Designing an antibody Fv against a Pedobacter LuxR-type domain

How does an antibody grip a surface where charged and greasy side chains sit together? Covering a charge strips away its water, a cost that must be repaid with polar partners, while a hydrophobic patch calls for a close fit in shape. The largely helical site on this target, an HTH luxR-type domain-containing protein from Pedobacter, posed both problems. All structures and outcomes here were computed from predicted complexes and their interfaces, and none was measured.

Target sequence: MMNEPKIKSALYTKMPAELRRVKIFSSRELEILRLLAEGLDSKQIGEVLYLSTLTVRKHRQNMQIRHRCSNTAALISFAFRSGFLT

Starting Fv: VH: QVHLQQSGAELMKPGASVKISCKATGYSFTSDYMEWVKQRPGHGLEWLGEILAKAGYTHYNEKFKGKATFTTDTSSNTAYMQLSSLTSEDSAVYYCSRLVFYEDLWYWGQGTSVTVSS VL: DIVMTQATPSIPVTPGESVSISCRSNKSSLEDDGDHHLYWFLQRPGQSPRLLIFRASQRTSGVPDRFSGSGSGTAFTLRISRVEAADVGIYFCLQLSVNQNTFGAGTKLELK

Modelled complex:
């Protein structure tokens, strides 16, 4: 059910249950957003997360559609303004 | 259990304003979008827009900007849509709806009929 | 603006028949490899819409396998095999995009 890593035990349980089940961004999407904010492209993100470049692009497109963001800068800005990135 | 309960039918005069409520239960209201949809009798559906309660972030269909206004009351888990300057074209059933985007689930309110007498 | 066209406003059917309902957009909402955010709903008289198909081809839980969705890009089809009396109602397609959610005008499935 959750997309979190295998080491999710004690550290992950500090995240409120509501945030873990919030459907605005999945756990995988938050990982991608953080790496986008660091300046990585889809290929580089795929290398870090063990995902294909295609899979990363699919996640990025889905986030842009869901949040009405026409580009990556708008998506990152939205994530910070909404409090999902800090 | 996710449930969206809308306010009752409204009979309105042209030029008035009406405010429709949608009370949400069974999920985290403040961390998800609420969608608003218009359906005229015997016609298709039109998306009016959406609101994210946590941030007050809204997106309006350009066609309905200035006609519809979305607000929320997070203390009561209730979304509102106000329609201003009513005309006969505003006579419709209005739905609130929640798309659980990553689970591909759609929840709909029961609809609120608005009738604008000419 | 995205326009979703359901060219056939009404299809009369006899139970046991198979029918296809088409939905076409003037613009694809997807880049080459993205998900198709294309949905099919059934609305019965006096009821709220019910989701049948998501992402163009995936059945929602509880929807019989005689309902199937297909298509990509700008052209999509909902197929209903072995139509039952309970299948009558209005079928809408919906496409999500960055700027808006766009519904088709609907196709009414009705008994002959």
């Amino acid at each position: 059910m959750m997309n979190e890593p295998k080491i999710k035990s004690a550290l992950y349980t500090k995240m409120p249950a509501e945030l873990r089940r919030v459907k605005i961004f999945s756990s995988r999407e938050l990982e991608i957003l953080r790496l986008l904010a660091e300046g990585l492209d889809s290929k580089q993100i795929g290398e870090v997360l063990y995902l294909s470049t295609l899979t990363v692009r699919k996640h990025r497109q889905n986030m842009q559609i869901r949040h009405r963001c026409s580009n990556t800068a708008a998506l990152i800005s939205f994530a910070f303004r909404s409090g999902f990135l800090t | 259990q996710v449930h969206l309960q809308q306010s009752g039918a409204e009979l309105m005069k042209p030029g008035a304003s009406v405010k429709i409520s949608c009370k949400a239960t069974g999920y985290s209201f403040t961390s998800d979008y609420m969608e608003w949809v218009k359906q005229r009798p015997g016609h298709g559906l039109e998306w009016l827009g959406e609101i994210l309660a946590k941030a007050g972030y809204t997106h309006y269909n350009e066609k309905f900007k200035g006609k519809a206004t979305f607000t929320t009351d997070t203390s009561s888990n209730t979304a509102y849509m106000q329609l201003s300057s009513l005309t006969s074209e505003d006579s419709a059933v209005y739905y609130c709806s929640r798309l659980v985007f990553y689970e591909d689930l759609w929840y709909w309110g029961q609809g609120t009929s608005v009738t604008v007498s000419s | 603006d995205i326009v979703m066209t359901q060219a056939t406003p009404s299809i009369p059917v006899t139970p046991g028949e198979s029918v296809s309902i088409s939905c076409r957009s003037n613009k694809s909402s997807l880049e080459d490899d993205g998900d198709h955010h294309l949905y099919w709903f059934l609305q019965r008289p006096g009821q709220s819409p019910r989701l049948l198909i998501f992402r163009a081809s995936q059945r929602t839980s509880g929807v019989p396998d005689r309902f199937s969705g297909s298509g990509s890009g700008t052209a999509f089809t909902l197929r209903i095999s072995r139509v039952e009396a309970a299948d009558v109602g209005i079928y809408f397609c919906l496409q999500l995009s960055v700027n808006q959610n766009t519904f088709g005008a609907g196709t009414k499935l009705e008994l002959k």

Binder residues are marked HC for the heavy chain or LC for the light chain, and unmarked residues belong to the target. Numbering runs sequentially along each chain. Each round was built on and compared with the baseline, the best design up to that point.

In the starting model, HC Asp32, HC Glu35 and HC Glu50 formed salt bridges with Arg66, and HC Glu50 also paired with Arg68. CDR-H2 rested against the hydrophobic Ile24 and Phe78, while CDR-L1 lay along the helix bearing Lys58, Gln61 and Asn62.

Round 1 tried HC Tyr33→Glu, which the calculation strongly disfavored. The tyrosine, in CDR-H1, had lain against Arg66 and His67 and hydrogen-bonded to the histidine. With glutamate, the complex could not be modelled reliably. An acid near an arginine can look attractive, but it probably could not replace the ring's broad surface, and Arg66 already had acidic partners. The starting design remained the baseline.

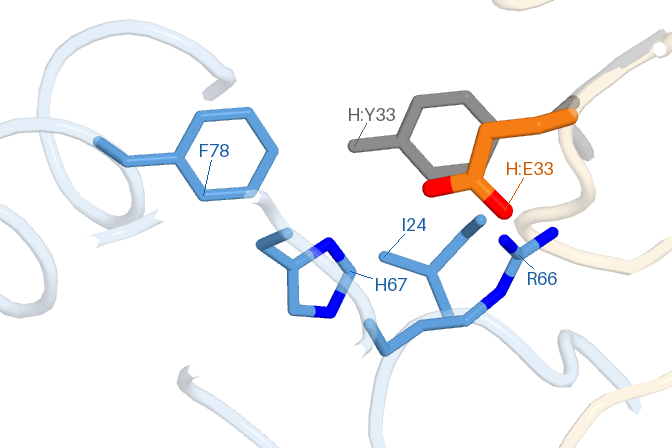
HC Tyr33→Glu laid onto the earlier pose near Arg66 and His67, with the old side chain gray, the new one orange and target residues blue. Throughout, dashed lines are the polar contacts of just the one model drawn; the text follows the consensus of the predictions, so the two can differ.

In round 2, HC Ala55→Leu was favored and entered the baseline. Alanine at this CDR-H2 position had made no consistent contact with the target, whereas leucine packed against Ser82. The longer side chain plausibly filled space that a methyl group could not reach, without burying a new charge.

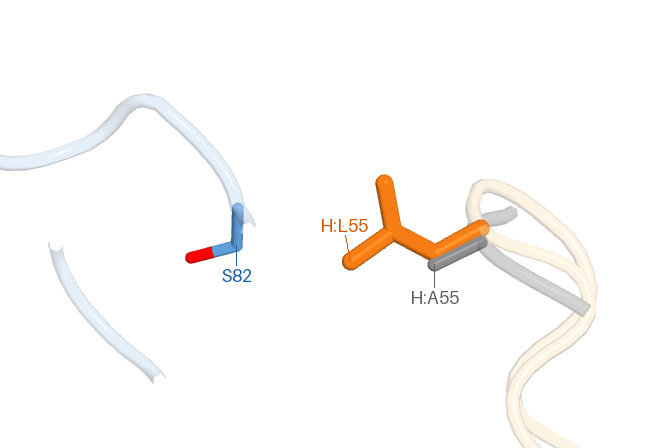
HC Ala55→Leu beside the target's Ser82.

Round 3 combined HC Gly26→Asn/HC Tyr102→Lys, and the pair was disfavored and dropped. HC position 26, in CDR-H1, had no stable contact before or after. In CDR-H3, HC Tyr102 had packed against Glu29 and hydrogen-bonded to it, but lysine found no lasting partner. An opposite charge nearby was thus no guarantee of a salt bridge. Blame could not be assigned to either swap, since replacing a glycine can also alter a loop's shape.

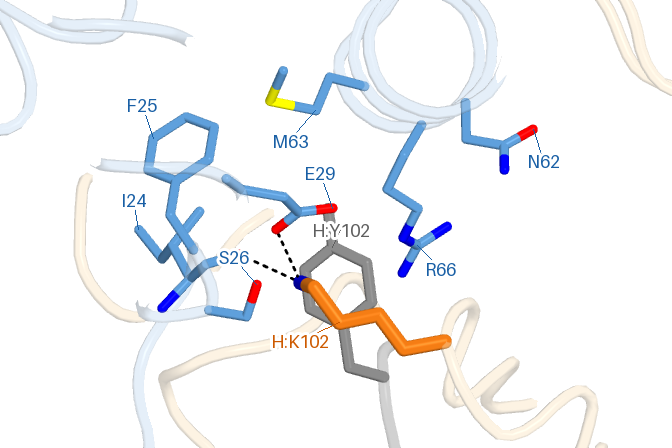
HC Tyr102→Lys with target residues including Glu29, Asn62 and Arg66.

The calculation disfavored HC Leu52→Ile in round 4, so leucine stayed. Both isomers packed against Ile24 from CDR-H2, leaving no obvious explanation in the contacts. Isoleucine branches closer to the backbone and may have fitted the loop less comfortably.

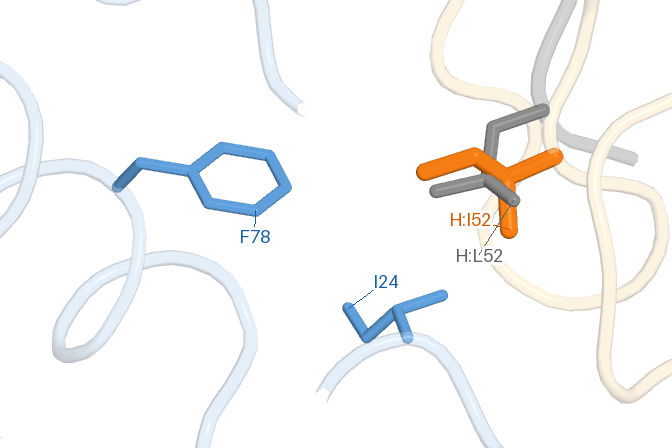
HC Leu52→Ile next to Ile24 and Phe78.

Round 5, HC Ser31→Asp, made no appreciable difference and was not kept. The CDR-H1 serine had only grazed Val22, Lys23, Ile24 and Arg66. Aspartate settled against Val22 but formed no salt bridge with either basic neighbor, so its charge apparently went unused.

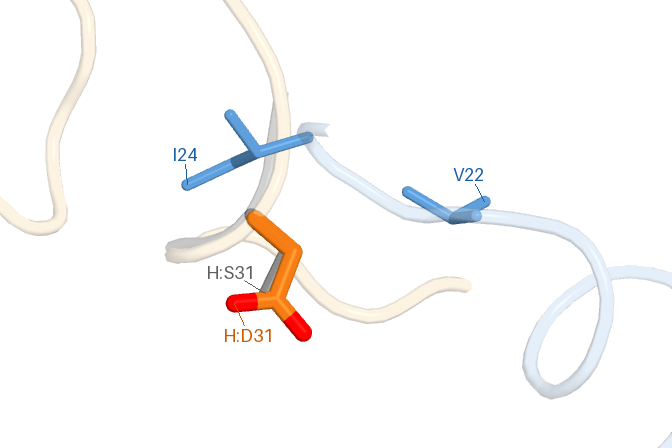
HC Ser31→Asp near Val22 and Ile24.

HC Tyr102→Thr, in round 6, was disfavored, and the baseline held. Tyrosine's hydrogen bond and packing with Glu29 gave way to a glancing touch. Both residues carry a hydroxyl, but threonine holds it close to the backbone and may have lacked the reach for this position.

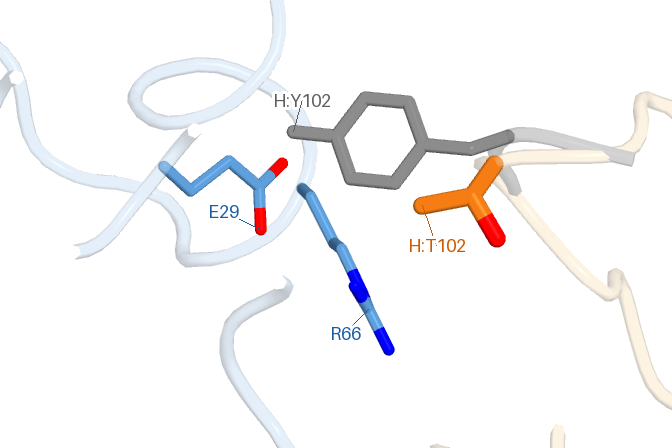
HC Tyr102→Thr near Glu29 and Arg66, with the old binder laid onto the new pose.

Round 7 paired HC Leu52→Arg/LC Val98→Ile, a combination that was heavily disfavored and discarded. Where leucine had packed against Ile24, arginine merely brushed Ile24, Phe78, Ser82 and Phe84. In CDR-L3, isoleucine retained valine's contacts with Gln64, Ile65, Arg68 and Ser70 but lost Cys69. The binder also moved: HC Tyr33 stopped packing against His67, while HC Tyr102 met Phe25 and LC Glu31 met Gln61. Placing a charge by a mostly hydrophobic patch was a plausible cause, although neither swap was tested alone.

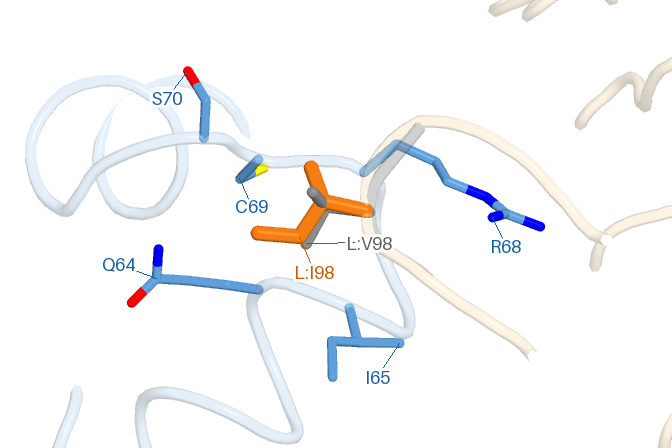
LC Val98→Ile among Gln64, Ile65, Arg68, Cys69 and Ser70, with the old binder laid onto the new pose.

Round 8 paired LC Gly34→Leu/LC Val98→Thr, which the calculation favored, and both swaps were carried forward. The CDR-L1 glycine had scarcely reached Lys58 and Gln61. Leucine lay against Leu54, Arg57, Lys58 and Gln61, and its backbone hydrogen-bonded to Gln61. Long polar side chains have hydrocarbon stems, so even a charged helix face can offer a leucine somewhere to rest.

Threonine, meanwhile, kept Gln64, Ile65 and Cys69 but gave up Arg68 and Ser70. As the pose adjusted, backbone hydrogen bonds formed from HC Ser31 to Arg66 and from LC Asp32 to Gln61, HC Leu55 reached Ile24, and LC Asp33 left Leu54. The new leucine packing offered an appealing explanation, but the gain could be credited only to the pair.

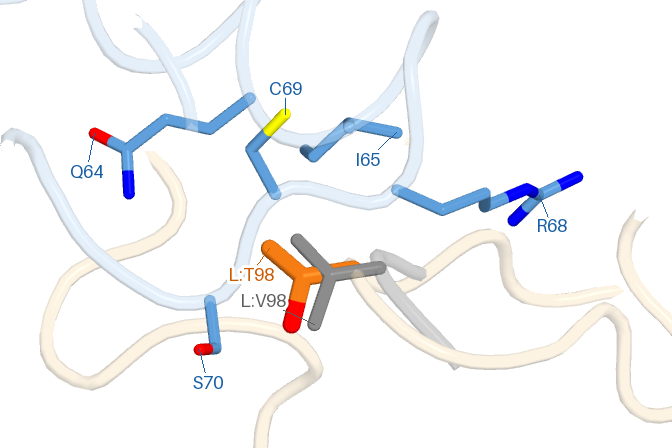
LC Val98→Thr with Gln64, Ile65, Arg68, Cys69 and Ser70.

In round 9, LC Ser97→Glu came out about level with the baseline and was set aside. This CDR-L3 residue hydrogen-bonded to Arg68 through its backbone in both versions, which probably explained the tolerance. The binder repositioned and HC Leu55 lost its contact with Ile24, with no clear net cost.

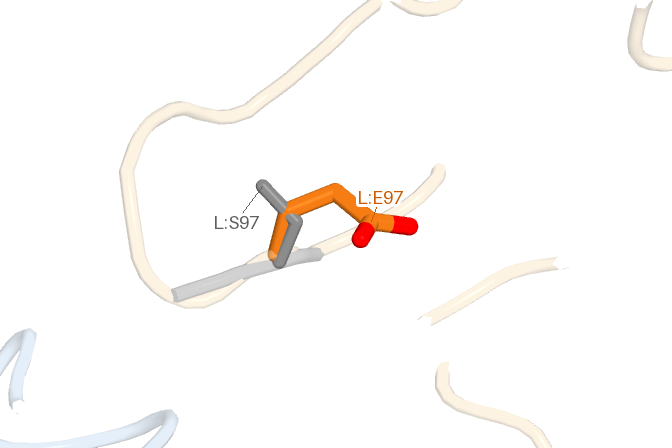
LC Ser97→Glu with the old binder laid onto the new pose and no target residue close enough to draw.

LC Leu96→Asp was strongly disfavored in round 10 and went no further. The leucine, also in CDR-L3, had packed against Ile65, and the aspartate variant yielded no trustworthy arrangement of the complex. A carboxylate facing an isoleucine would give up water and gain no polar partner from it. That cost, or a disturbance of the loop itself, may have accounted for the result.

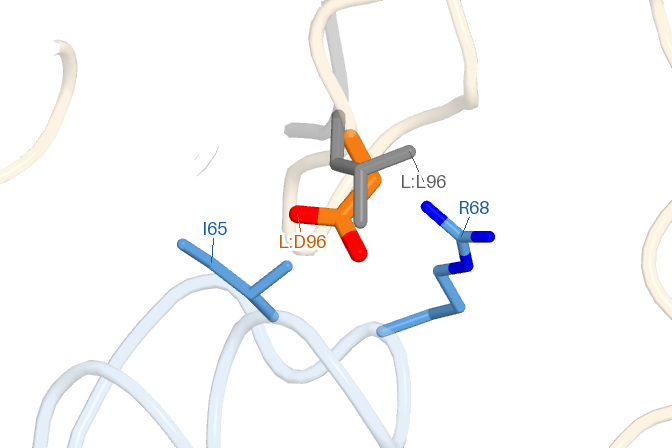
LC Leu96→Asp laid onto the earlier pose beside Ile65 and Arg68.

Round 11 tried HC Tyr57→Arg, which was favored and joined the baseline. The CDR-H2 tyrosine had rested on Phe78. In a shifted pose, arginine preserved that packing and added a hydrogen bond to the backbone of His67. It likely benefited from having both a hydrocarbon stem and a tip that donates hydrogen bonds. A positive residue could therefore suit even a site rich in arginines, given an acceptor within reach.

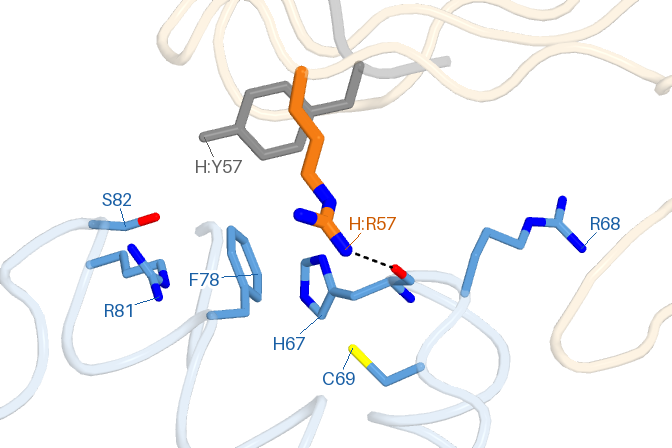
HC Tyr57→Arg with target residues including His67, Arg68 and Phe78.

The calculation was indifferent to LC His37→Phe/LC Thr60→Ala in round 12, and neither swap was adopted. In CDR-L1, phenylalanine kept histidine's contact with Ile65 and replaced its hydrogen bond to Asn62 with packing. LC position 60, in CDR-L2, had no regular contact in either form. Elsewhere, LC Arg55 gained a hydrogen bond to Asn62 as LC Asp35 lost one, LC Asp32 formed a salt bridge with Arg57, and LC Thr98 traded Ile65 for Ser70. These gains and losses may have roughly cancelled.

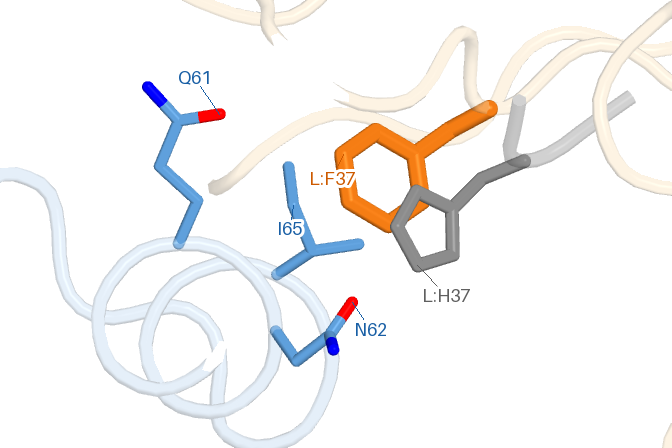
LC His37→Phe facing Gln61, Asn62 and Ile65.

Round 13, LC Thr98→Asn, was neither favored nor disfavored, and threonine remained. In this baseline threonine packed against Gln64 and Ile65, while asparagine retained only Gln64. The contact with Ile65 from this position seemed to contribute little.

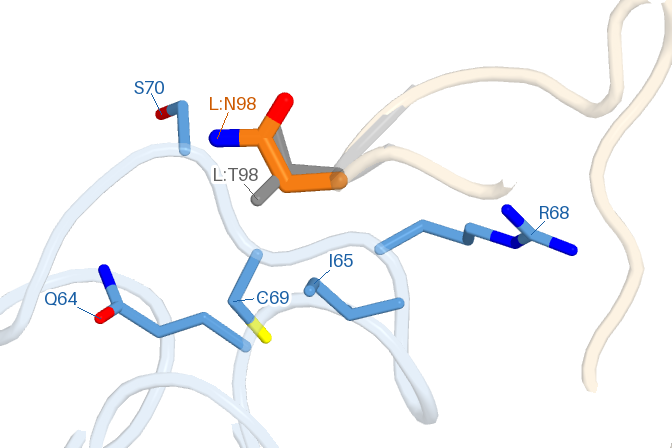
LC Thr98→Asn with target residues including Gln64 and Ile65.

In round 14, HC Tyr102→Glu left the outcome essentially unchanged and was not retained. Tyrosine had hydrogen-bonded to Glu29 and packed against both Glu29 and Asn62. Glutamate lost these interactions and put a negative charge close to Glu29, which would ordinarily be repulsive. The contacts did not explain this tolerance. Although the baseline had changed since round 6, the result warned against treating the tyrosine's hydrogen bond as essential.

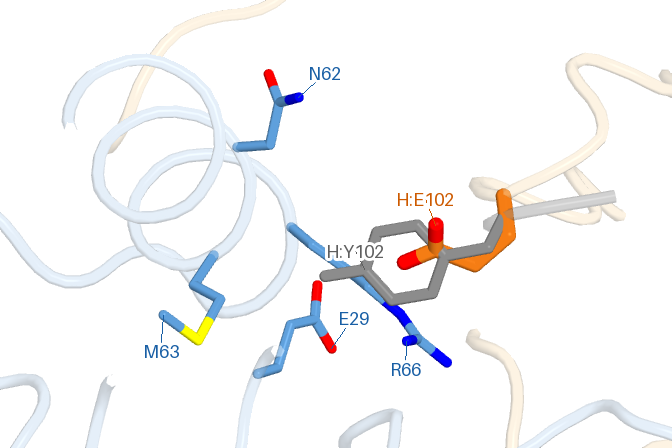
HC Tyr102→Glu near Glu29, Asn62, Met63 and Arg66.

LC Leu30→Gln, in round 15, roughly tied with the baseline and did not replace it. The CDR-L1 leucine had only skimmed Gln61, whereas glutamine packed against Ile65. LC Asp35 gained a backbone hydrogen bond to Gln61 but lost its bond to Asn62, and LC Leu34 drew away from Leu54. The loop appeared to exchange one set of contacts for another of similar worth.

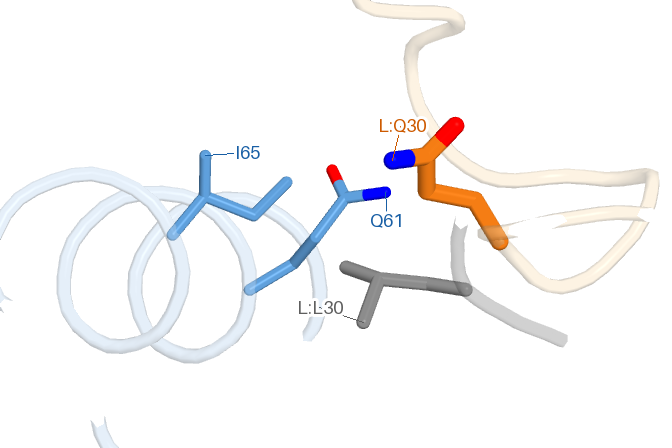
LC Leu30→Gln beside Gln61 and Ile65.

The best design overall was the one from round 11, carrying HC Ala55→Leu/HC Tyr57→Arg/LC Gly34→Leu/LC Val98→Thr. The calculation favored it over the start by a wide margin, and its interface was predicted with confidence. In that model HC Leu55 lay against Ile24 and Phe78 rather than Ser82, a reminder that a residue's partners can change as later swaps move the binder.

Final Fv: VH: QVHLQQSGAELMKPGASVKISCKATGYSFTSDYMEWVKQRPGHGLEWLGEILAKLGRTHYNEKFKGKATFTTDTSSNTAYMQLSSLTSEDSAVYYCSRLVFYEDLWYWGQGTSVTVSS VL: DIVMTQATPSIPVTPGESVSISCRSNKSSLEDDLDHHLYWFLQRPGQSPRLLIFRASQRTSGVPDRFSGSGSGTAFTLRISRVEAADVGIYFCLQLSTNQNTFGAGTKLELK

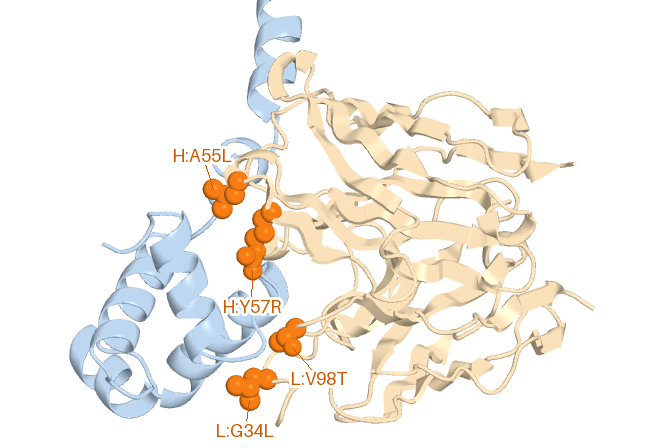
The whole final complex, with the target pale blue, the binder pale orange and the side chains that differ from the start as orange spheres.

Taken together, the predictions favored a binder that met Arg66, His67 and Arg68 with both acids and aromatic rings. HC Asp32 and HC Glu50 supplied the salt bridges, while HC Tyr33, HC Trp47, HC His59 and HC Phe101 supplied packing, although only HC Tyr33 among these was varied. At the Ile24 and Phe78 patch, they favored leucines at HC positions 52 and 55, with an arginine at HC position 57 able to reach the backbone of His67. Along the helix, they favored a hydrophobic LC Leu96, which had packed against Ile65, and LC Leu34 in company with LC Thr98, while LC Asp35 paired with Lys58.

The predictions argued against acids at HC position 33 or LC position 96, isoleucine at HC position 52 and threonine at HC position 102. Arginine at HC position 52 and lysine at HC position 102 were also suspect, though each was seen only in a paired swap. HC position 31 and LC positions 30, 97 and 98 allowed some variation. Overall, the models favored keeping the central aromatic and hydrophobic contacts, extending packing outward from small residues, and adding charge only where it found a specific partner.